Client: The target is a cold-shock protein: MATGTVKWFNTTKGYGFIQPDGGGKDVFVHASAVERAGMGPLQEGQRIQFEEARDQRTGKTAASDLQAV

The starting nanobody, numbered sequentially along its chain, is: EVQLLESGGGEVQPGGSLRLSCAASGFTKPPPYMSWYRQAPGKQREWVSTILLSGRAFYAESVKGRFTISRDNAKNTLYLQMSSLRAEDTAVYYCATDDSEILTGPEEEDFHYWGQGTLVTVKP

This is the structural model for those sequences.
């Protein structure tokens, strides 16, 4: 479980990025993960806990299991 | 076995309307997201719209205000109501989804299941 800050979230396209506390690449987050977590729309600057899930076919990762801090 | 089958394509005049359908089968529960993509001749496939299980919808800027995505979770069917059609909308339209709760990007490679497409032609 990692913690980070929502860098931006585009409500028109339904995705954005989280900046992890420990540095490294920004983590993709889609509105479907936000909805599955029962959360409202993400806002820039919001603190959030997350896991990273990997798509084995592409090797890409995204935020999952989102939780409010 | 998961299958997606698009229908409703055809020829229309500029300014006309069409309703596309995508029948989804083989899922054990409703997919958390479903999308429409389109591919015009000689161009890359582009995202059109996505709808979540709740009905929350997102649209490409080029179609916003003209297209409406919806889904019927009881029938496991995705719809695209297209209006004010233009020549630029001529394309093969695909529905796409995945049974994973995690979408890792907005690109076509990020979807596992695709239909064969239905052709929409907007006449001159």
């Amino acid at each position: 479980m990692a913690t980070g800050t929502v860098k931006w979230f585009n409500t028109t396209k339904g995705y954005g990025f989280i900046q992890p506390d420990g540095g490294g690449k920004d983590v993709f987050v889609h509105a479907s993960a936000v909805e599955r977590a029962g959360m409202g729309p993400l806002q820039e600057g919001q603190r959030i806990q997350f896991e990273e899930a990997r798509d084995q076919r592409t090797g890409k990762t995204a935020a999952s299991d989102l939780q409010a801090v | 076995e998961v299958q997606l089958l698009e229908s409703g394509g055809g020829e229309v005049q500029p300014g006309g309307s069409l309703r596309l359908s995508c029948a989804a089968s083989g899922f054990t529960k409703p997919p958390p997201y479903m999308s429409w993509y389109r591919q015009a001749p000689g161009k890359q496939r582009e995202w059109v719209s996505t709808i979540l299980l709740s009905g929350r919808a997102f649209y490409a800027e080029s179609v916003k205000g003209r297209f409406t995505i919806s889904r019927d979770n009881a029938k496991n069917t995705l719809y695209l109501q297209m209006s004010s059609l233009r020549a630029e909308d001529t394309a093969v339209y695909y529905c796409a989804t995945d049974d994973s709760e995690i979408l890792t990007g907005p690109e076509e490679e990020d979807f596992h299941y695709w239909g064969q497409g239905t052709l929409v032609t907007v006449k001159p």

Consultant: The structures and binding effects we discuss are all computed, and only experiments could confirm them.

Client: The first trial is F111Q. Is it predicted to bind more strongly than our baseline, the starting design?

Consultant: No, it is predicted to bind more weakly. Binder F111, in CDR3, has no consistent contact with the target, yet the variant has no reliable binding pose. The contacts don't explain this, though the ring may support the loop's shape.

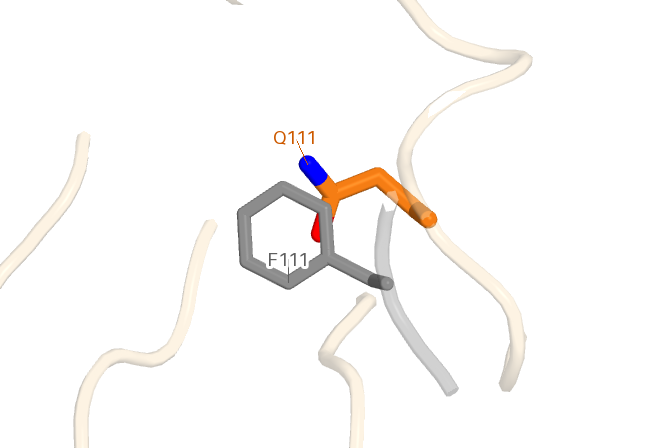
F111Q, with the old side chain gray and the new one orange; target residues, blue elsewhere, are too distant to be drawn. In every panel, a dashed line is a polar contact in that particular model; the discussion ignores those that don't recur across predictions.

Client: Does F58Y with L103F gain or lose affinity?

Consultant: It loses predicted affinity. Binder F58, in CDR2, lies against target T11 through G14 and A31, while L103, in CDR3, rests on target H30. The variant's placement is uncertain. Either larger side chain might crowd its site, but their effects can't be separated.

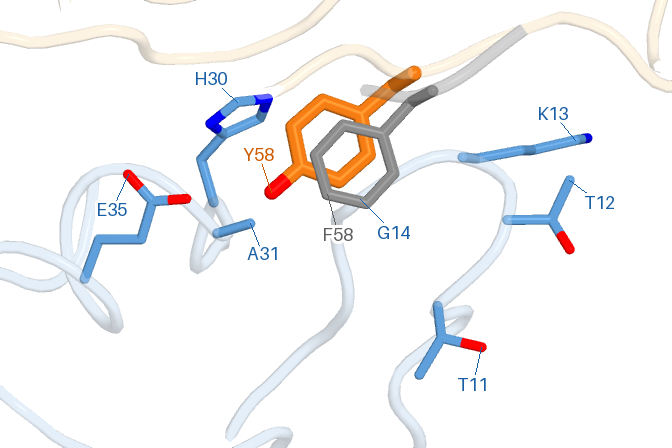
F58Y beside target T11 through G14 and A31.

Client: True or false: L103H with D110W would cost some binding.

Consultant: True, much of the predicted binding is lost, and no clear pose emerges. Histidine puts a more polar group by target H30, and tryptophan cannot keep the salt bridge from binder D110, in CDR3, to target K60. Either could contribute.

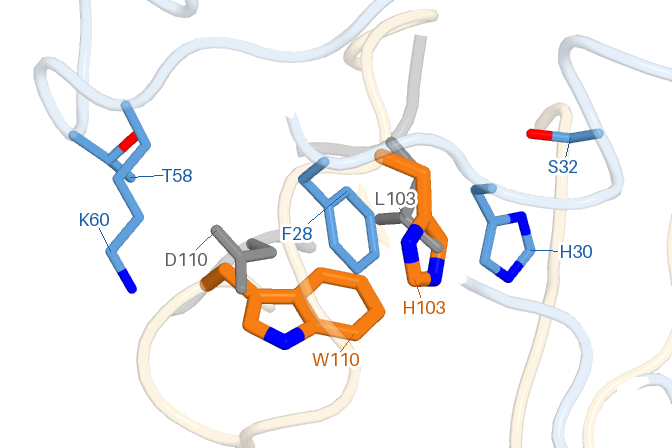
L103H and D110W with target F28, H30, S32, T58 and K60.

Client: Would swapping the baseline for T104V improve our hit?

Consultant: Yes, a predicted improvement, and it becomes the baseline. Binder T104, in CDR3, touches target D55, K60, T61 and A62. Valine replaces its hydroxyl with a methyl and keeps D55 and A62. Elsewhere, binder Y59 and K64 gain hydrogen bonds to target T12, and binder I102 reaches target S32, so the benefit may lie in how the whole interface settles.

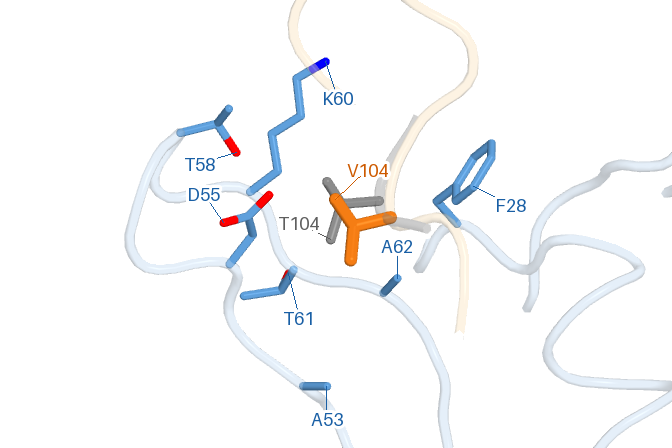
T104V among target D55, K60, T61 and A62.

Client: Is H112R predicted to bind more strongly?

Consultant: Yes, modelled binding is stronger, and the change is carried forward. In CDR3, arginine stays against target R57 but loses histidine's hydrogen bond to it. Pairing positive side chains is no obvious advantage, so the gain may come from elsewhere. Binder Y33 now meets target S32, binder V104 meets target K60, and binder E109 gains a backbone hydrogen bond with target R57. Binder D110 also no longer sits close to the like charge of target D55.

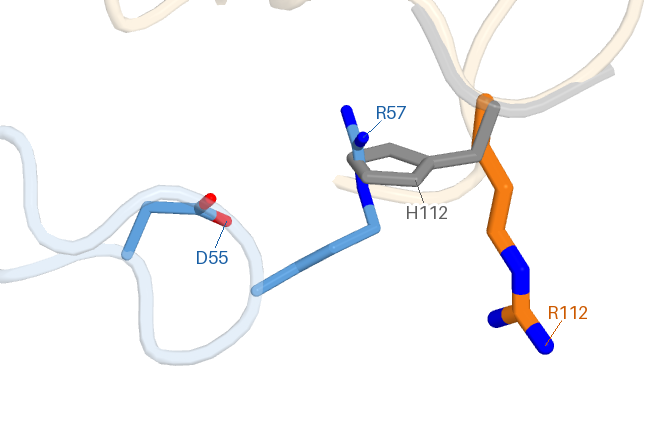
H112R near target D55 and R57.

Client: Does I102M with D110T gain or lose affinity?

Consultant: It loses a great deal of predicted affinity. In the baseline's CDR3, I102 nestles against target S32, A33 and S64, while D110 has its salt bridge to target K60 and a backbone hydrogen bond with target R57. The variant can't be placed reliably. Altered shape at 102, lost charge at 110, or both could be responsible.

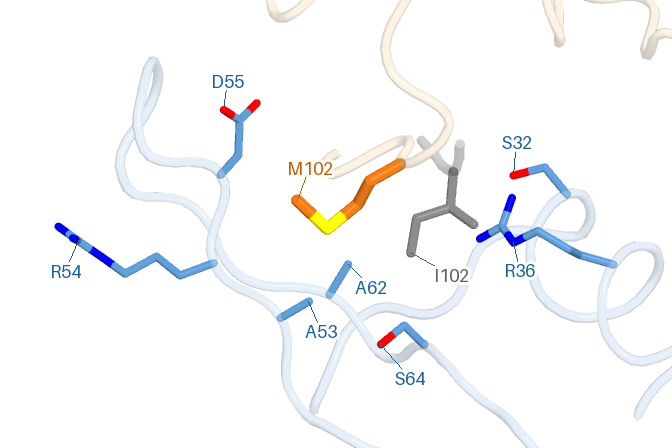
I102M with target S32, A53, A62 and S64.

Client: True or false: S54H with D110L would cost some binding.

Consultant: True, and the predicted loss is large. Binder S54, in CDR2, hydrogen bonds to target E35 through both backbone and side chain. Histidine may be too bulky for that arrangement, and leucine at 110 offers target K60 no countercharge. Without a dependable pose for the variant, both remain inferences.

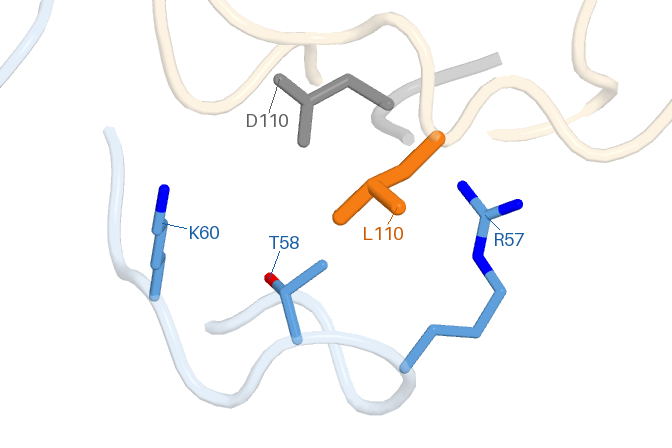
D110L beside target R57, T58 and K60.

Client: Would Y59N with R112K improve our hit?

Consultant: Yes, an expected improvement, and both changes join the baseline. Lysine keeps the positive charge at 112 and the contact with target R57. In CDR2, binder Y59 has a backbone-to-backbone hydrogen bond with target T12, whereas asparagine only grazes that residue, and binder K64 loses its hold on it too. These contacts don't account for the gain, and neither change can take the credit alone.

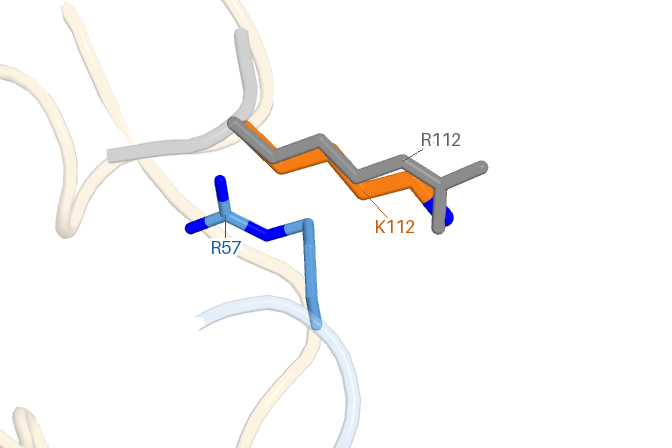
R112K next to target R57.

Client: Is V104T predicted to bind more strongly?

Consultant: No, predicted binding is comparable, so valine stays. Threonine keeps the packing against target D55 and A62, gives up K60 and adds a hydrogen bond to D55. That may be an even trade, and it suggests that valine's earlier advantage depends on the surrounding sequence.

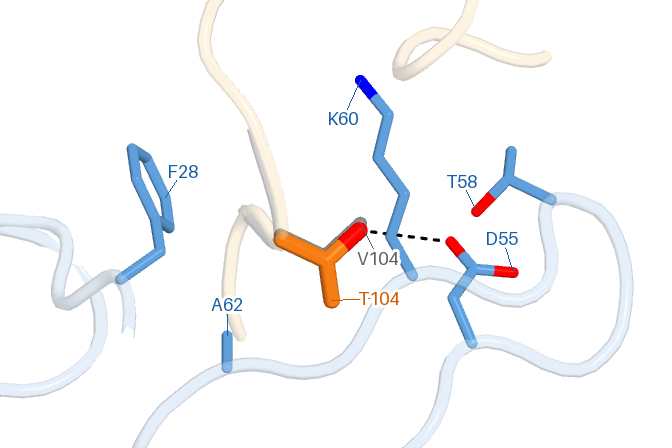
V104T with target D55, K60 and A62.

Client: Does S54Y with G105W gain or lose affinity?

Consultant: Its computed affinity falls sharply, and no convincing pose remains. Both changes replace small residues with large aromatic ones. Tyrosine may disrupt the hydrogen bonds from binder S54 to target E35. Binder G105, in CDR3, only brushes target F28, but tryptophan could clash there or prevent a backbone bend that glycine allows.

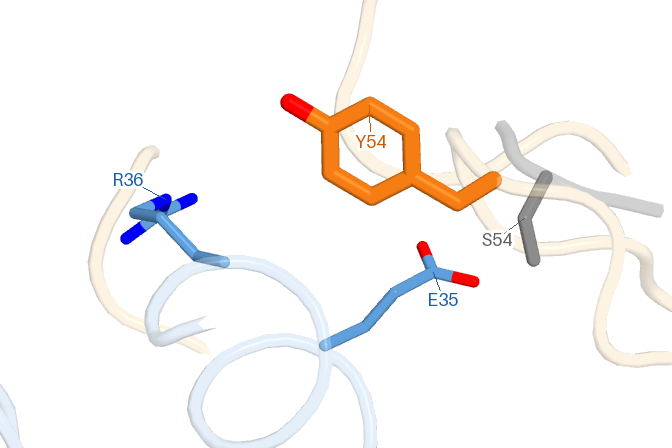
S54Y beside target E35 and R36.

Client: True or false: P106Y would cost some binding.

Consultant: True, predicted binding drops. Binder P106, in CDR3, sits against the aromatic rings of target Y15 and F28. Tyrosine keeps Y15 and adds packing and hydrogen bonds with target K13 and H30, but leaves F28. Meanwhile, binder L52 loses target A31, and binder S54 loses its backbone hydrogen bond to target E35. The new local contacts seem to come at the expense of the fit in CDR2.

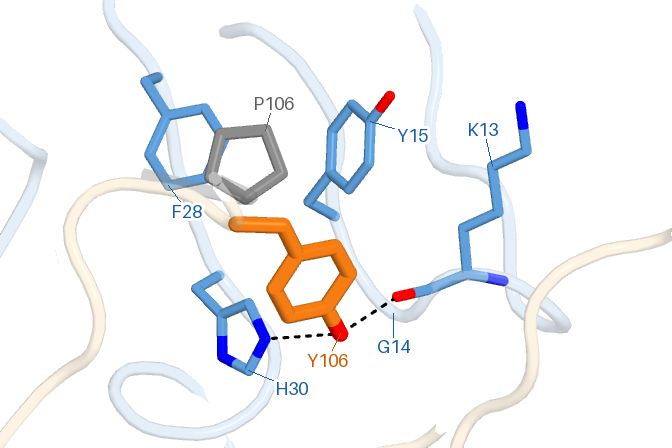
P106Y among target K13, Y15, F28 and H30.

Client: Would L53N with F58Q improve our hit?

Consultant: No, it is a large predicted setback, with no trustworthy pose. Binder L53, in CDR2, hydrogen bonds to target E35 through its backbone, which asparagine could in principle still do. Glutamine, however, lacks the broad ring that binder F58 lays against target T11 through G14 and A31. That is a plausible cause, although this trial doesn't isolate it.

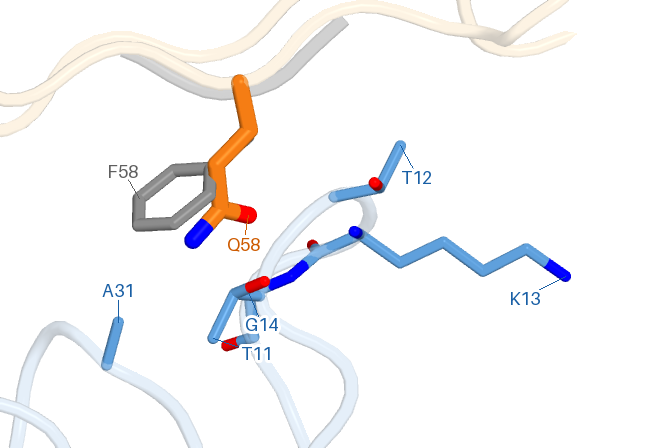
F58Q laid onto the earlier design's pose, with target T11 through G14 and A31.

Client: Is L52N predicted to bind more strongly?

Consultant: No, it is expected to bind far more weakly. Binder L52, in CDR2, fits against target A31, S32 and E35, and with asparagine the binder has no well-defined position. Asparagine is also branched but is polar, which suggests this spot needs leucine's nonpolar surface.

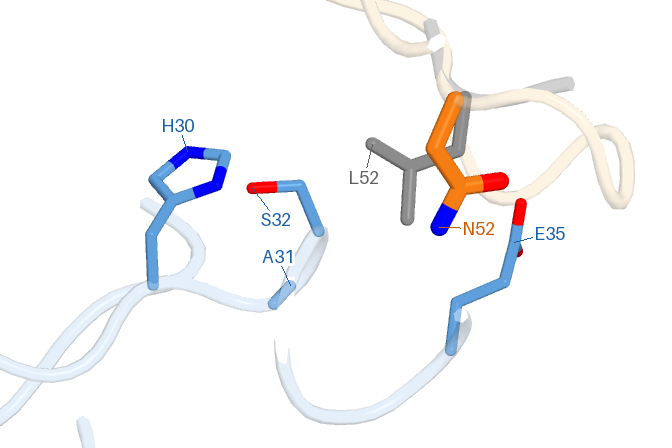
L52N laid onto the earlier design's pose, with target H30, A31, S32 and E35.

Client: Does L52V with K112N gain or lose affinity?

Consultant: It loses heavily in predicted affinity, and its pose is unresolved. Valine is nonpolar but shorter than leucine, so it may not reach across target A31, S32 and E35. Asparagine also shortens the side chain that lies against target R57, so we can't blame valine alone.

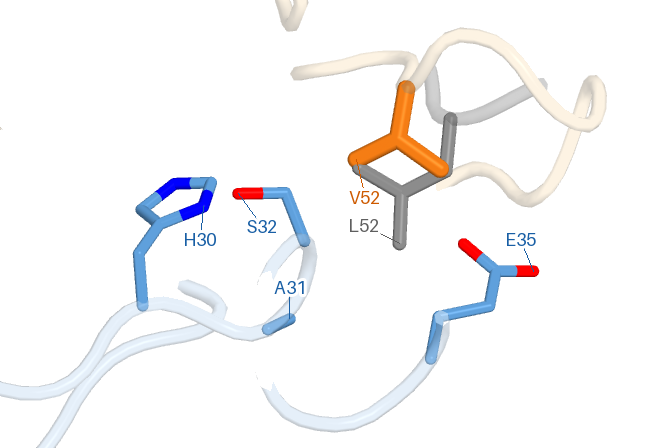
L52V near target H30, A31, S32 and E35.

Client: True or false: I102M on its own would cost some binding.

Consultant: True, modelled binding is far weaker. Binder I102 touches target A33 and S64. Methionine keeps S64 but trades A33, in the helix, for A53 and A62 in the strands. Both side chains are hydrophobic, so isoleucine's compact, branched shape probably matters. This change could also be enough to explain the earlier loss alongside D110T.

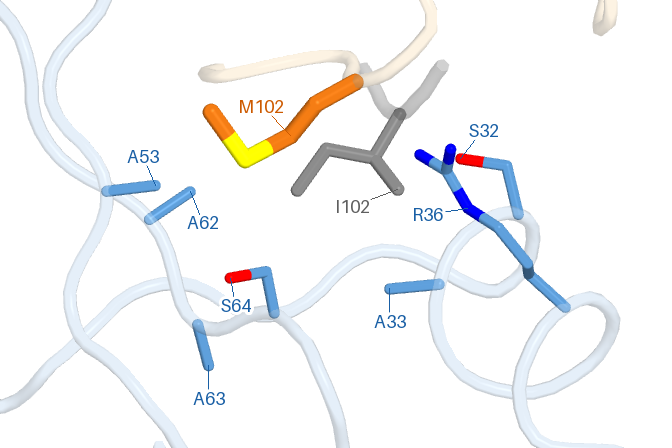
I102M among target A33, A53, A62 and S64.

Client: Would R56F with V104M improve our hit?

Consultant: Yes, a predicted improvement, and both are carried forward. Where binder V104 meets target D55, K60 and A62, methionine stretches across A53, R54, D55, T61 and A62. In CDR2, binder R56 only skims target T11, E35 and P41, and phenylalanine only skims E35. The wider packing at 104 is the more visible explanation, but R56F may contribute.

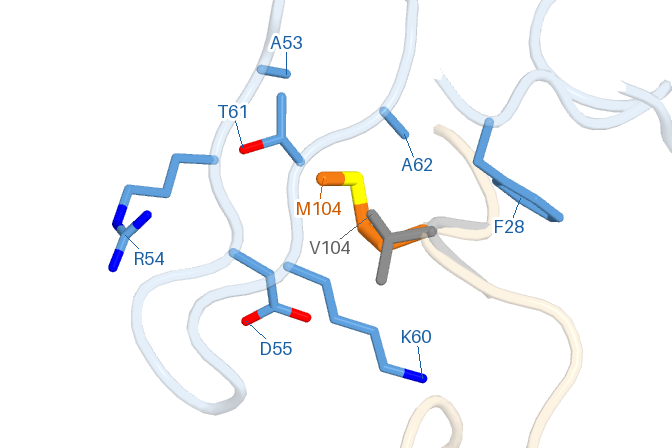
V104M with target A53, R54, D55, K60, T61 and A62.

Client: Is M104T predicted to bind more strongly?

Consultant: No, it is predicted to bind more weakly. Threonine hydrogen bonds to target D55 and still touches A62, but no longer reaches A53, R54 or T61. With binder F56 held constant, this trial isolates methionine's advantage over threonine, probably because its longer side chain covers more of the strands.

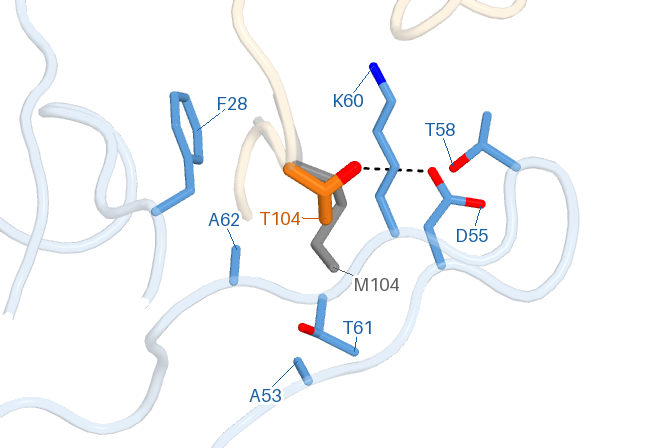
M104T beside target A53, D55, T61 and A62.

Client: Does L52E with I102H gain or lose affinity?

Consultant: It loses much of its expected affinity and has no reliable pose. Glutamate at 52 would put a negative charge near target E35, while histidine at 102 would bring a polar ring to target A33 and S64. Either could spoil the nonpolar packing, and the baseline stays.

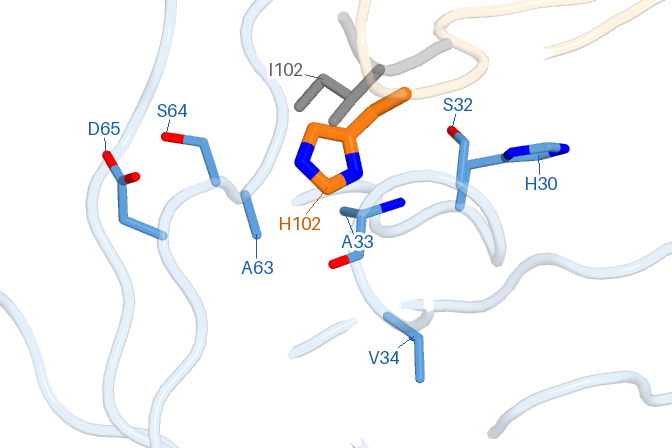
I102H laid onto the earlier design's pose, with target S32, A33 and S64.

Client: Which design comes out best overall?

Consultant: The one carrying R56F, Y59N, T104M and H112K relative to the start. It is predicted to bind far better than the starting design, with a confidently modelled interface: EVQLLESGGGEVQPGGSLRLSCAASGFTKPPPYMSWYRQAPGKQREWVSTILLSGFAFNAESVKGRFTISRDNAKNTLYLQMSSLRAEDTAVYYCATDDSEILMGPEEEDFKYWGQGTLVTVKP

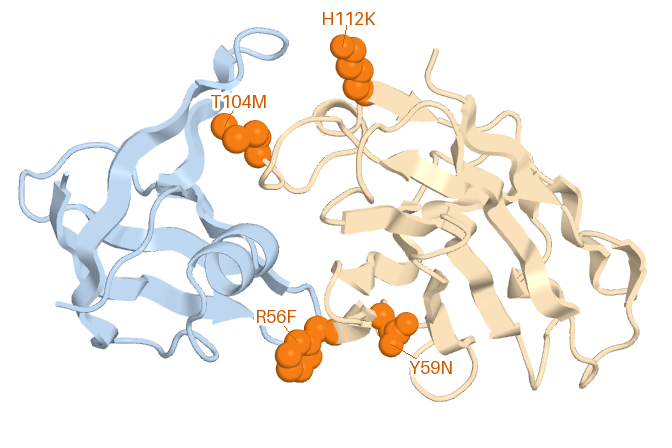
The whole final complex, with the target pale blue, the binder pale orange and the side chains that differ from the start as orange spheres.

Client: So what does this target want from a binder?

Consultant: The predictions favor closely fitted nonpolar side chains in CDR2 and CDR3. In CDR2, that means leucine at 52 against the target helix and phenylalanine at 58 across target T11 through G14. In CDR3, it means branched isoleucine at 102 by target A33 and S64, leucine at 103 on target H30, long methionine at 104 over the strands, and compact proline at 106 on target Y15 and F28.

Around that packing, the favored design keeps a small serine at 54 for hydrogen bonding to target E35, and lysine at 112 against target R57. Its acidic residues meet the target's basic ones: binder D98 pairs with R57, E101 with R36, and E109 and D110 with K60. The case for these charges rests mainly on the modelled contacts, since none is changed alone.

The predictions argue most directly against asparagine at binder 52, methionine at 102, tyrosine at 106 and glutamine at 111, even though F111 has no steady hold on the target. Paired changes also caution against bulky rings at 54 or 105 and against replacing F58, L103 or D110. Overall, they favor extra reach at 104 while preserving the shapes that already fit the target's helix and aromatic patch.